Interviewer: A phenylalanine in a loop marks this site on the target, a MoaD/ThiS family protein from Enterobacterales. The binder is a nanobody, numbered sequentially along its chain.

Target: MIEISLPESLKITSKIKTEAKSINEVLLEIRNIHPEAFKLIAIEKDESCKLKPFITLFINSTMSVDSNPALADGDHLTFEVAISGG

Starting nanobody: EVQLVESGGGVVQPGRSLRLSCAASGFTFSSYIMHWVRQAPGKGLEWIGNILPDGTTFYNPSLKSLVTISRDDSTNTLYLQMNSLRAEDTAIYYCARDETGEGWMFVEYFSWGKGTLVTVSS

Predicted complex (target, then binder):
Amino acid sequence: MIEISLPESLKITSKIKTEAKSINEVLLEIRNIHPEAFKLIAIEKDESCKLKPFITLFINSTMSVDSNPALADGDHLTFEVAISGG
Amino acid sequence: EVQLVESGGGVVQPGRSLRLSCAASGFTFSSYIMHWVRQAPGKGLEWIGNILPDGTTFYNPSLKSLVTISRDDSTNTLYLQMNSLRAEDTAIYYCARDETGEGWMFVEYFSWGKGTLVTVSS
């Protein structure tokens, strides 16, 4: 079971819990539960889902540099929109 | 031929500041999004941030208050300013060119330099 947090700008306060084991499965579940969140963070392409540019993914508070990192039970995933520092 | 050469690394005491440079050649530097990434000993890669052609910057939120990225298009040079260095900032620091033009923050889309070692040690 992994836990998902969506971008704060969407004002969705409840966290999603899922048995998904890959980023693609996570994104598909987000599309089903919160399609507005999906449209902000992801796109559909060729039967799969990808994150949009300038979307950051955190696993247990560590920013991922892999677009398809390994997921384990107990992981906490956070999706955020990158905000300009300048 | 595209080349990215980082410099400015070395041994530095905790609490000090350090500025790293990246000399770019072989491409139109002013047109590319540029990134900084680091890898601490025995750890995975960590994205630090990027800077767009217009000077807009994006940072890893866990590092945002500690680092500043800038560019000088007249000298084809990318900079990373690091302040209040800690032992956990010991790493190899890499300059990278964004190959997509889209600002994806995943390293599979980067071309890399060889890195410069920063050691924070008392």
């Amino acid at each position: 079971m992994i836990e998902i947090s969506l971008p704060e700008s969407l004002k969705i306060t409840s966290k999603i819990k899922t048995e998904a084991k890959s980023i693609n499965e996570v994104l598909l579940e987000i599309r089903n539960i919160h399609p507005e969140a999906f449209k902000l963070i992801a796109i559909e392409k060729d039967e799969s889902c990808k994150l949009k540019p300038f979307i950051t993914l955190f696993i247990n508070s560590t920013m991922s540099v892999d677009s398809n990192p390994a997921l384990a039970d107990g992981d906490h995933l956070t999706f955020e929109v990158a905000i300009s520092g300048g | 031929e595209v080349q990215l050469v980082e410099s400015g690394g070395g041994v530095v005491q905790p609490g000090r500041s350090l500025r790293l440079s990246c000399a770019a050649s072989g491409f139109t530097f002013s047109s590319y999004i540029m990134h900084w990434v680091r890898q601490a000993p025995g750890k995975g890669l960590e994205w630090i941030g990027n800077i767009l052609p217009d000077g807009t910057t994006f940072y890893n939120p866990s590092l945002k208050s500690l680092v500043t990225i800038s560019r000088d298009d007249s000298t084809n040079t990318l900079y990373l300013q690091m302040n209040s260095l800690r032992a956990e900032d010991t790493a190899i620091y890499y300059c990278a060119r964004d190959e997509t033009g889209e600002g994806w923050m995943f390293v599979e889309y980067f071309s890399w330099g060889k890195g410069t070692l920063v050691t924070v040690s008392s």

How do they meet?

Designer: That residue, target Phe54, touches binder Leu52 and Phe58 in CDR2 and Met105 in CDR3. All structures and binding changes here are computed, not measured.

Interviewer: What do glycine 103 to arginine and phenylalanine 106 to serine, both in CDR3, do to engagement?

Designer: Weaker engagement is predicted. Gly103 only grazes the target, while Phe106 lies against target Leu51, Val65, Asp66 and Ser67. Serine probably cannot cover that patch, but the variant has no reliable pose. The starting design stays.

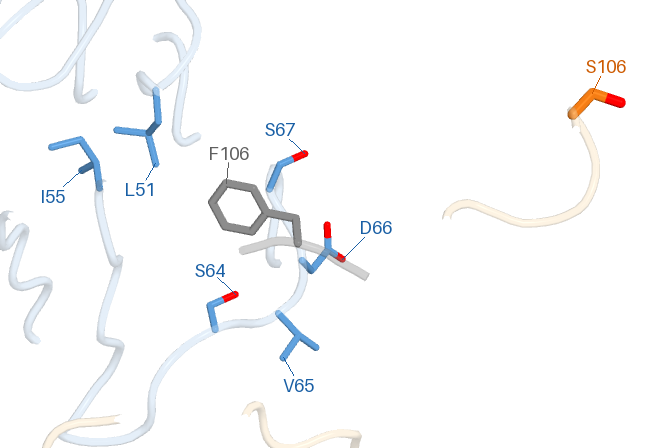
Phenylalanine 106 to serine overlaid on the earlier pose, with the old side chain gray, the new orange, and target residues including Leu51 and Val65 blue. Here and below, any dashes link polar atoms that lie close in one sampled model; some don't hold up in repeat predictions, and the text doesn't count them.

Interviewer: What's the outcome of phenylalanine 58 to tyrosine with tryptophan 104 to tyrosine?

Designer: A large predicted improvement. Tyr58 keeps the ring's contacts with target Phe54 and Ala82 through Ser84. In CDR3, Tyr104 retains target Lys52 and Pro53 and trades Leu51 for Lys50. Binder Gly103 gains a backbone hydrogen bond with target Phe54, so the smaller ring may let the loop settle, though either replacement could be responsible. Both carry forward.

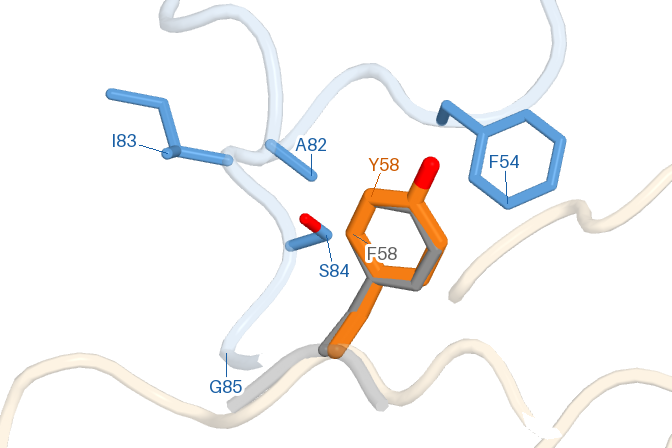
Phenylalanine 58 to tyrosine beside target Phe54 and Ala82 through Gly85.

Interviewer: How would affinity compare after tyrosine 58 to aspartate and tyrosine 109 to glutamine?

Designer: Far lower than the best design so far, by prediction. CDR3's Tyr109 scarcely reaches the target, so I suspect the charge replacing a ring against target Phe54 and Ala82. The new contacts are uncertain.

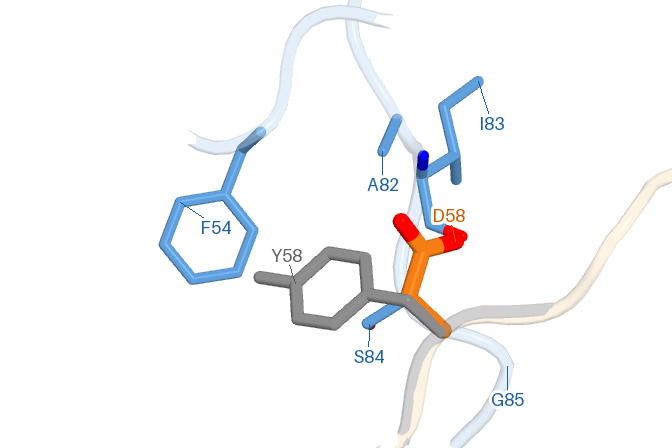
Tyrosine 58 to aspartate overlaid on the earlier pose, near target Phe54 and Ala82.

Interviewer: Predict engagement for leucine 52 to tyrosine with glycine 103 to valine.

Designer: Much weaker, as modelled, with no dependable placement. Both original residues meet target Phe54, Leu52 through packing and Gly103 through its backbone. Larger side chains may crowd it.

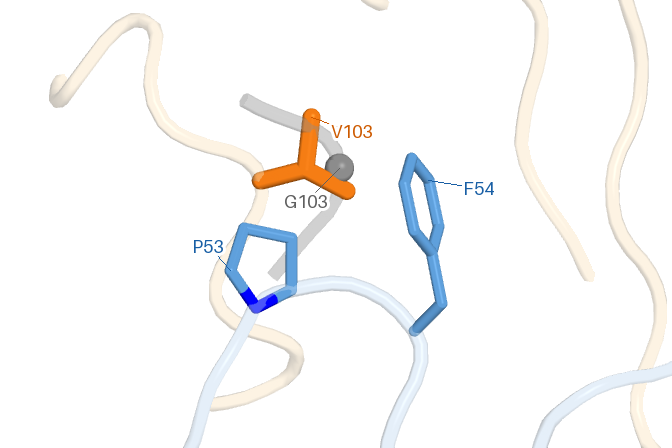
Glycine 103 to valine beside target Pro53 and Phe54.

Interviewer: What comes of phenylalanine 106 to valine and valine 107 to tryptophan?

Designer: A large computed reduction in binding, and no trustworthy pose. Valine may be too short for Phe106's patch around target Leu51, while tryptophan could disturb Val107's backbone hydrogen bond with target Val65.

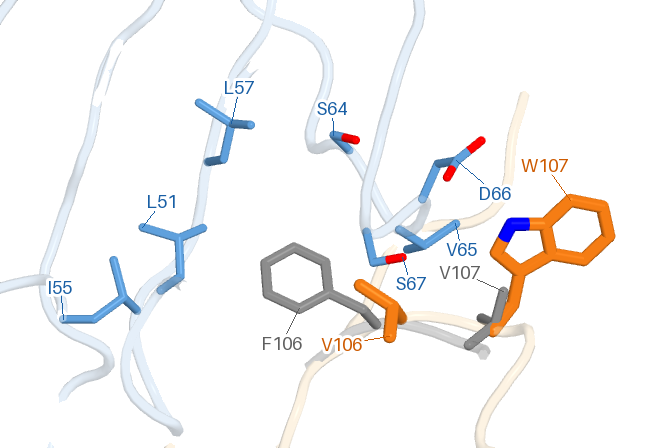
Phenylalanine 106 to valine and valine 107 to tryptophan near target Leu51 and Val65.

Interviewer: Imagine tyrosine 104 to tryptophan with glutamate 108 to tryptophan. How does affinity compare?

Designer: It is predicted to be far lower. Binder Glu108 sits near the like charge of target Asp66, but also hydrogen-bonds to target Ser67. Tryptophan would remove the repulsion and probably those bonds too. With the pose unresolved, the reversion at 104 is equally suspect.

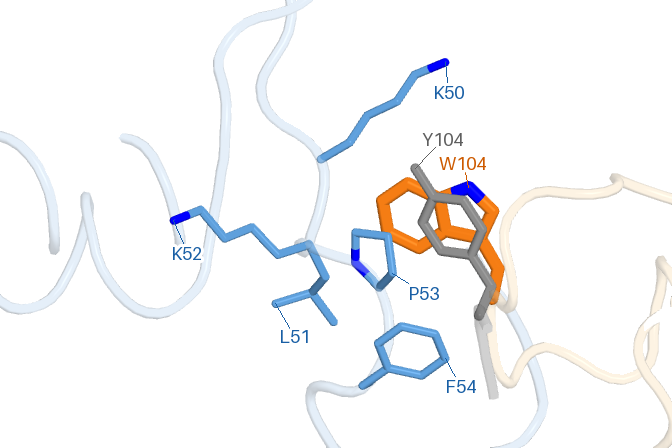
Tyrosine 104 to tryptophan beside target Lys50 through Phe54.

Interviewer: How does engagement respond to methionine 105 to threonine and valine 107 to threonine?

Designer: It is expected to strengthen. Thr105 keeps target Phe54, leaves Ala82 and hydrogen-bonds to the Ile55 backbone. Thr107 keeps valine's contacts with target Val65 and adds another bond to its backbone. Threonine is shaped like valine but carries a hydroxyl, which plausibly suits exposed strand backbone. Binder Tyr59 also gains a backbone bond with target Ile83. Both replacements are kept.

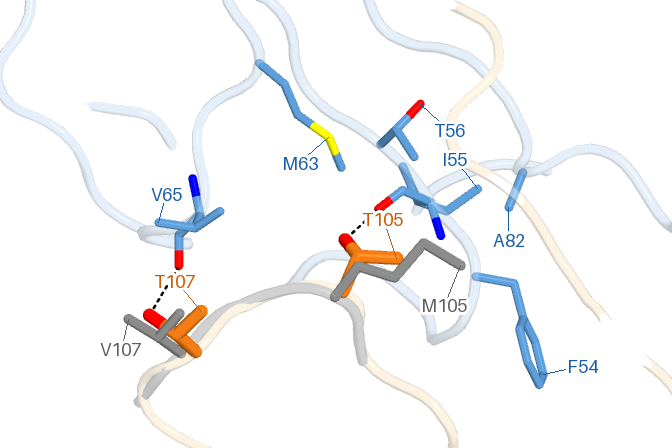
Methionine 105 to threonine and valine 107 to threonine near target Ile55 and Val65.

Interviewer: What's the outcome of tyrosine 104 to tryptophan with threonine 107 to proline?

Designer: A large predicted reduction. Pro107 touches target Met63 and Val65 but, lacking an amide hydrogen and a hydroxyl, loses both hydrogen bonds to Val65. Trp104 exchanges target Lys50 for Leu51 and may share the blame.

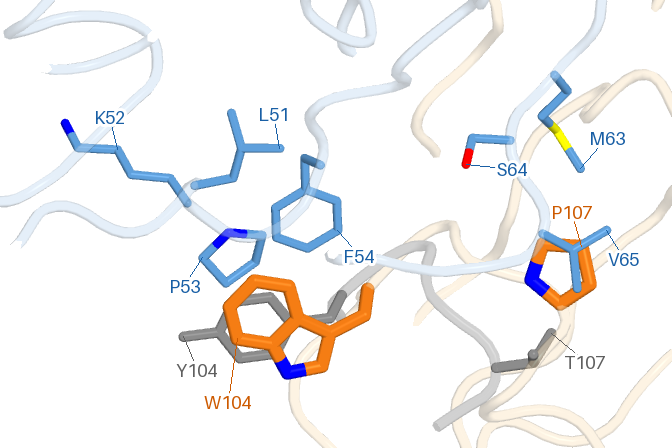
Tyrosine 104 to tryptophan and threonine 107 to proline near target Pro53 and Val65.

Interviewer: And affinity with tyrosine 104 to phenylalanine and phenylalanine 106 to leucine?

Designer: Far lower in the prediction, with no convincing pose. One removes a hydroxyl from the ring by target Lys50 and Lys52, the other removes the ring by target Leu51. Hydrophobicity alone seems insufficient.

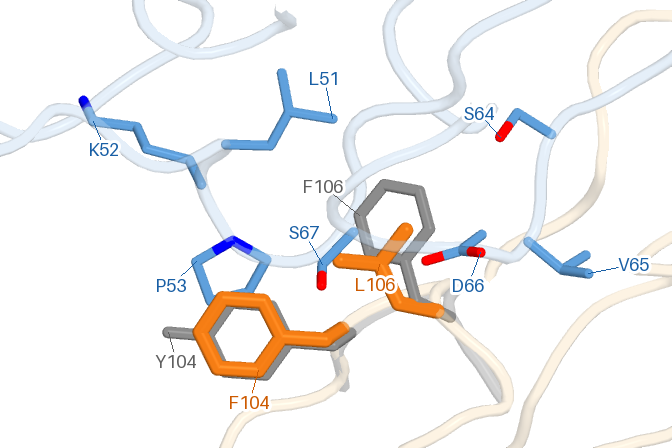
Tyrosine 104 to phenylalanine and phenylalanine 106 to leucine near target Leu51 and Lys52.

Interviewer: Predict engagement for tyrosine 58 to leucine with tyrosine 59 to lysine.

Designer: Weaker, as computed. Leu58 holds target Phe54 and Ala82 but loses Ser84, while Lys59 preserves the backbone bond with target Ile83. Leucine may cover this surface less fully than a ring.

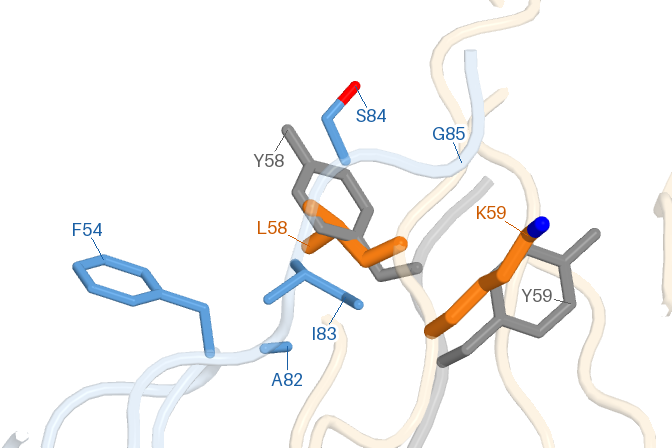
Tyrosine 58 to leucine and tyrosine 59 to lysine near target Phe54, Ile83 and Ser84.

Interviewer: What comes of the trial with threonine 100 to serine and tyrosine 109 to aspartate?

Designer: A large predicted improvement, and both carry forward. Local contacts don't explain it: Tyr109 only brushes target Ser67, and Thr100, Ser100 and Asp109 make no steady contact. Elsewhere, framework Val37 now meets target Met63, and framework Leu45's backbone bonds to target Thr62 and Met63, while some CDR3 contacts lapse. The nanobody may be seating differently.

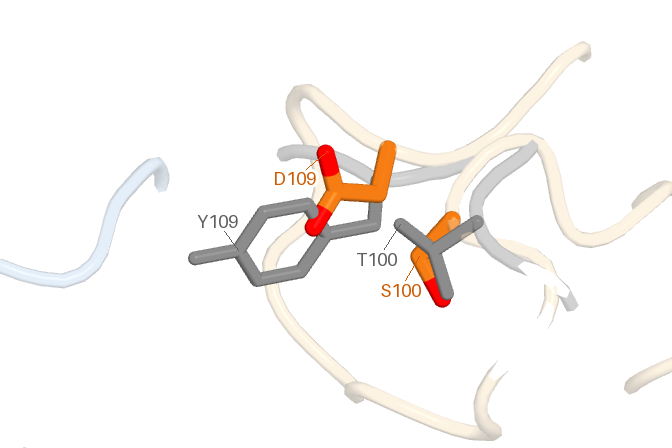
Threonine 100 to serine and tyrosine 109 to aspartate, with the earlier binder overlaid on the variant's pose and no target residue close enough to draw.

Interviewer: How would affinity compare with leucine 52 to tryptophan and glutamate 108 to leucine?

Designer: Predicted affinity falls far below the best design so far. Tryptophan may crowd target Phe54. Glu108 now pairs with target Val65's backbone and lies against Asp66, so leucine would ease repulsion but might fit poorly. No reliable pose settles it.

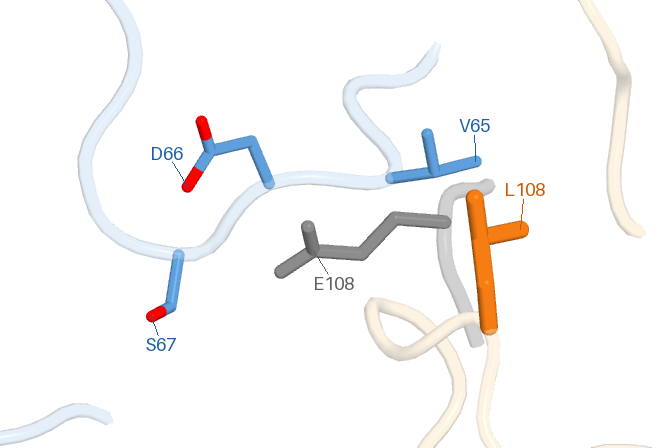
Glutamate 108 to leucine beside target Val65, Asp66 and Ser67.

Interviewer: What do tyrosine 59 to methionine and threonine 105 to asparagine do to engagement?

Designer: It is expected to be much weaker, with placement uncertain. Tyr59 rests on target Gly85, and Thr105 now hydrogen-bonds to target Ile55 and Thr56. Methionine lacks the flat ring, and asparagine may hold its polar group too far out.

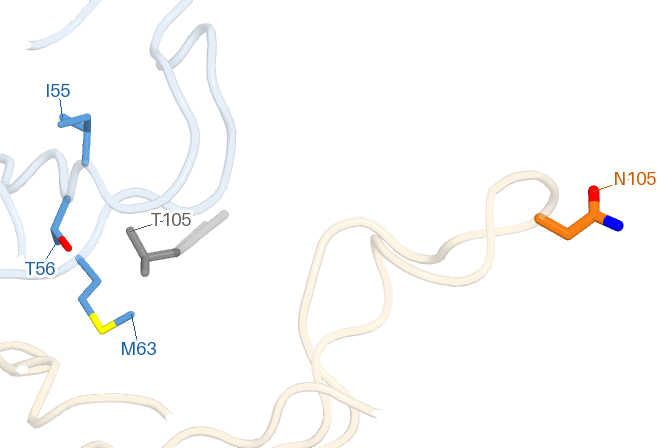
Threonine 105 to asparagine overlaid on the earlier pose, near target Ile55 and Thr56.

Interviewer: What's the outcome of glycine 103 to asparagine with phenylalanine 106 to tyrosine?

Designer: A large modelled reduction, without a credible pose. Asparagine could strain the loop where it bonds to target Phe54, and the patch around target Leu51 may lack room for a hydroxyl.

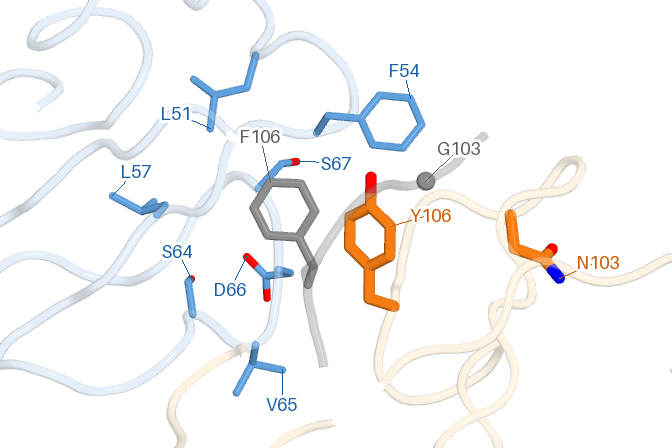
Glycine 103 to asparagine and phenylalanine 106 to tyrosine overlaid on the earlier pose, near target Leu51 and Phe54.

Interviewer: Imagine tyrosine 104 to tryptophan with threonine 105 to proline. Where does affinity go?

Designer: Far lower, by prediction. Trp104 bonds to target Leu51's backbone but leaves Lys52. Pro105 touches target Met63 and forfeits the bonds to Ile55 and Thr56. Framework Leu45 also loses its backbone bonds, suggesting a wider shift.

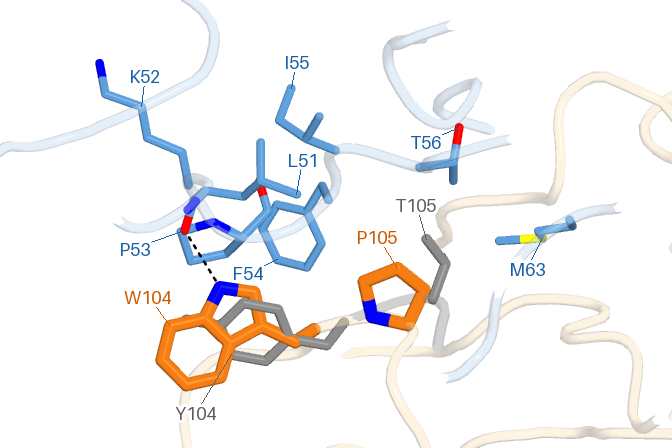
Tyrosine 104 to tryptophan and threonine 105 to proline near target Leu51, Thr56 and Met63.

Interviewer: Predict engagement for tyrosine 59 to serine with phenylalanine 110 to lysine.

Designer: Much weaker, as computed, with the new contacts unclear. Serine removes the ring over target Gly85, and lysine puts a charge where CDR3's Phe110 meets target Met63. Both probably sacrifice packing.

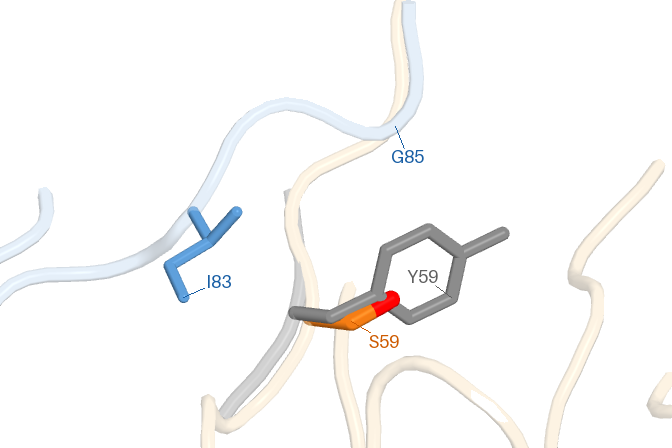
Tyrosine 59 to serine overlaid on the earlier pose, near target Ile83 and Gly85.

Interviewer: Which design is best overall?

Designer: The one carrying Tyr58, Ser100, Tyr104, Thr105, Thr107 and Asp109. Its interface is confidently modelled, and its predicted binding far exceeds the starting design's.

Final sequence: EVQLVESGGGVVQPGRSLRLSCAASGFTFSSYIMHWVRQAPGKGLEWIGNILPDGTTYYNPSLKSLVTISRDDSTNTLYLQMNSLRAEDTAIYYCARDESGEGYTFTEDFSWGKGTLVTVSS

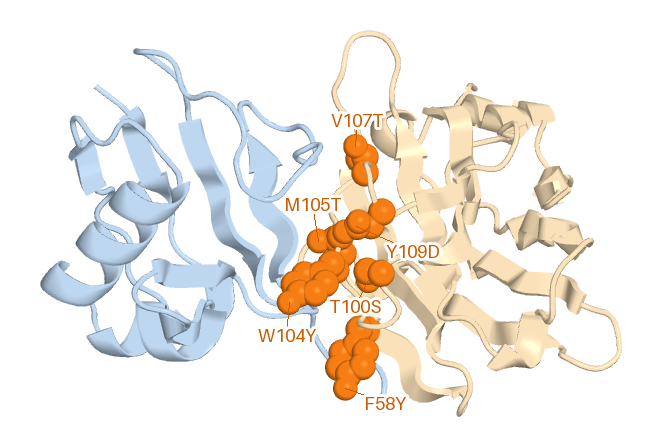
The whole final complex, target pale blue and binder pale orange, with side chains that differ from the start as orange spheres.

Interviewer: What does this target want from a binder?

Designer: Replacements come in pairs here, so individual preferences are inferred. The predictions favor binder Leu52, Gly103 and an aromatic residue at 58 around target Phe54, with Tyr104 against target Lys52 and Pro53, and Phe106 against target Leu51. They favor threonines at binder 105 and 107, and backbone pairing along target Ser64 and Val65 and at Ile83 and Gly85, where binder Tyr59 lies. Target Met63 suits nonpolar cover from the framework and Phe110, and more framework contact accompanies Ser100 and Asp109. On the binder, the predictions argue against extra bulk at 52 or 103, proline at 105 or 107, hydrophobic replacements for Glu108, and losing the rings at 58, 59, 106 or 110.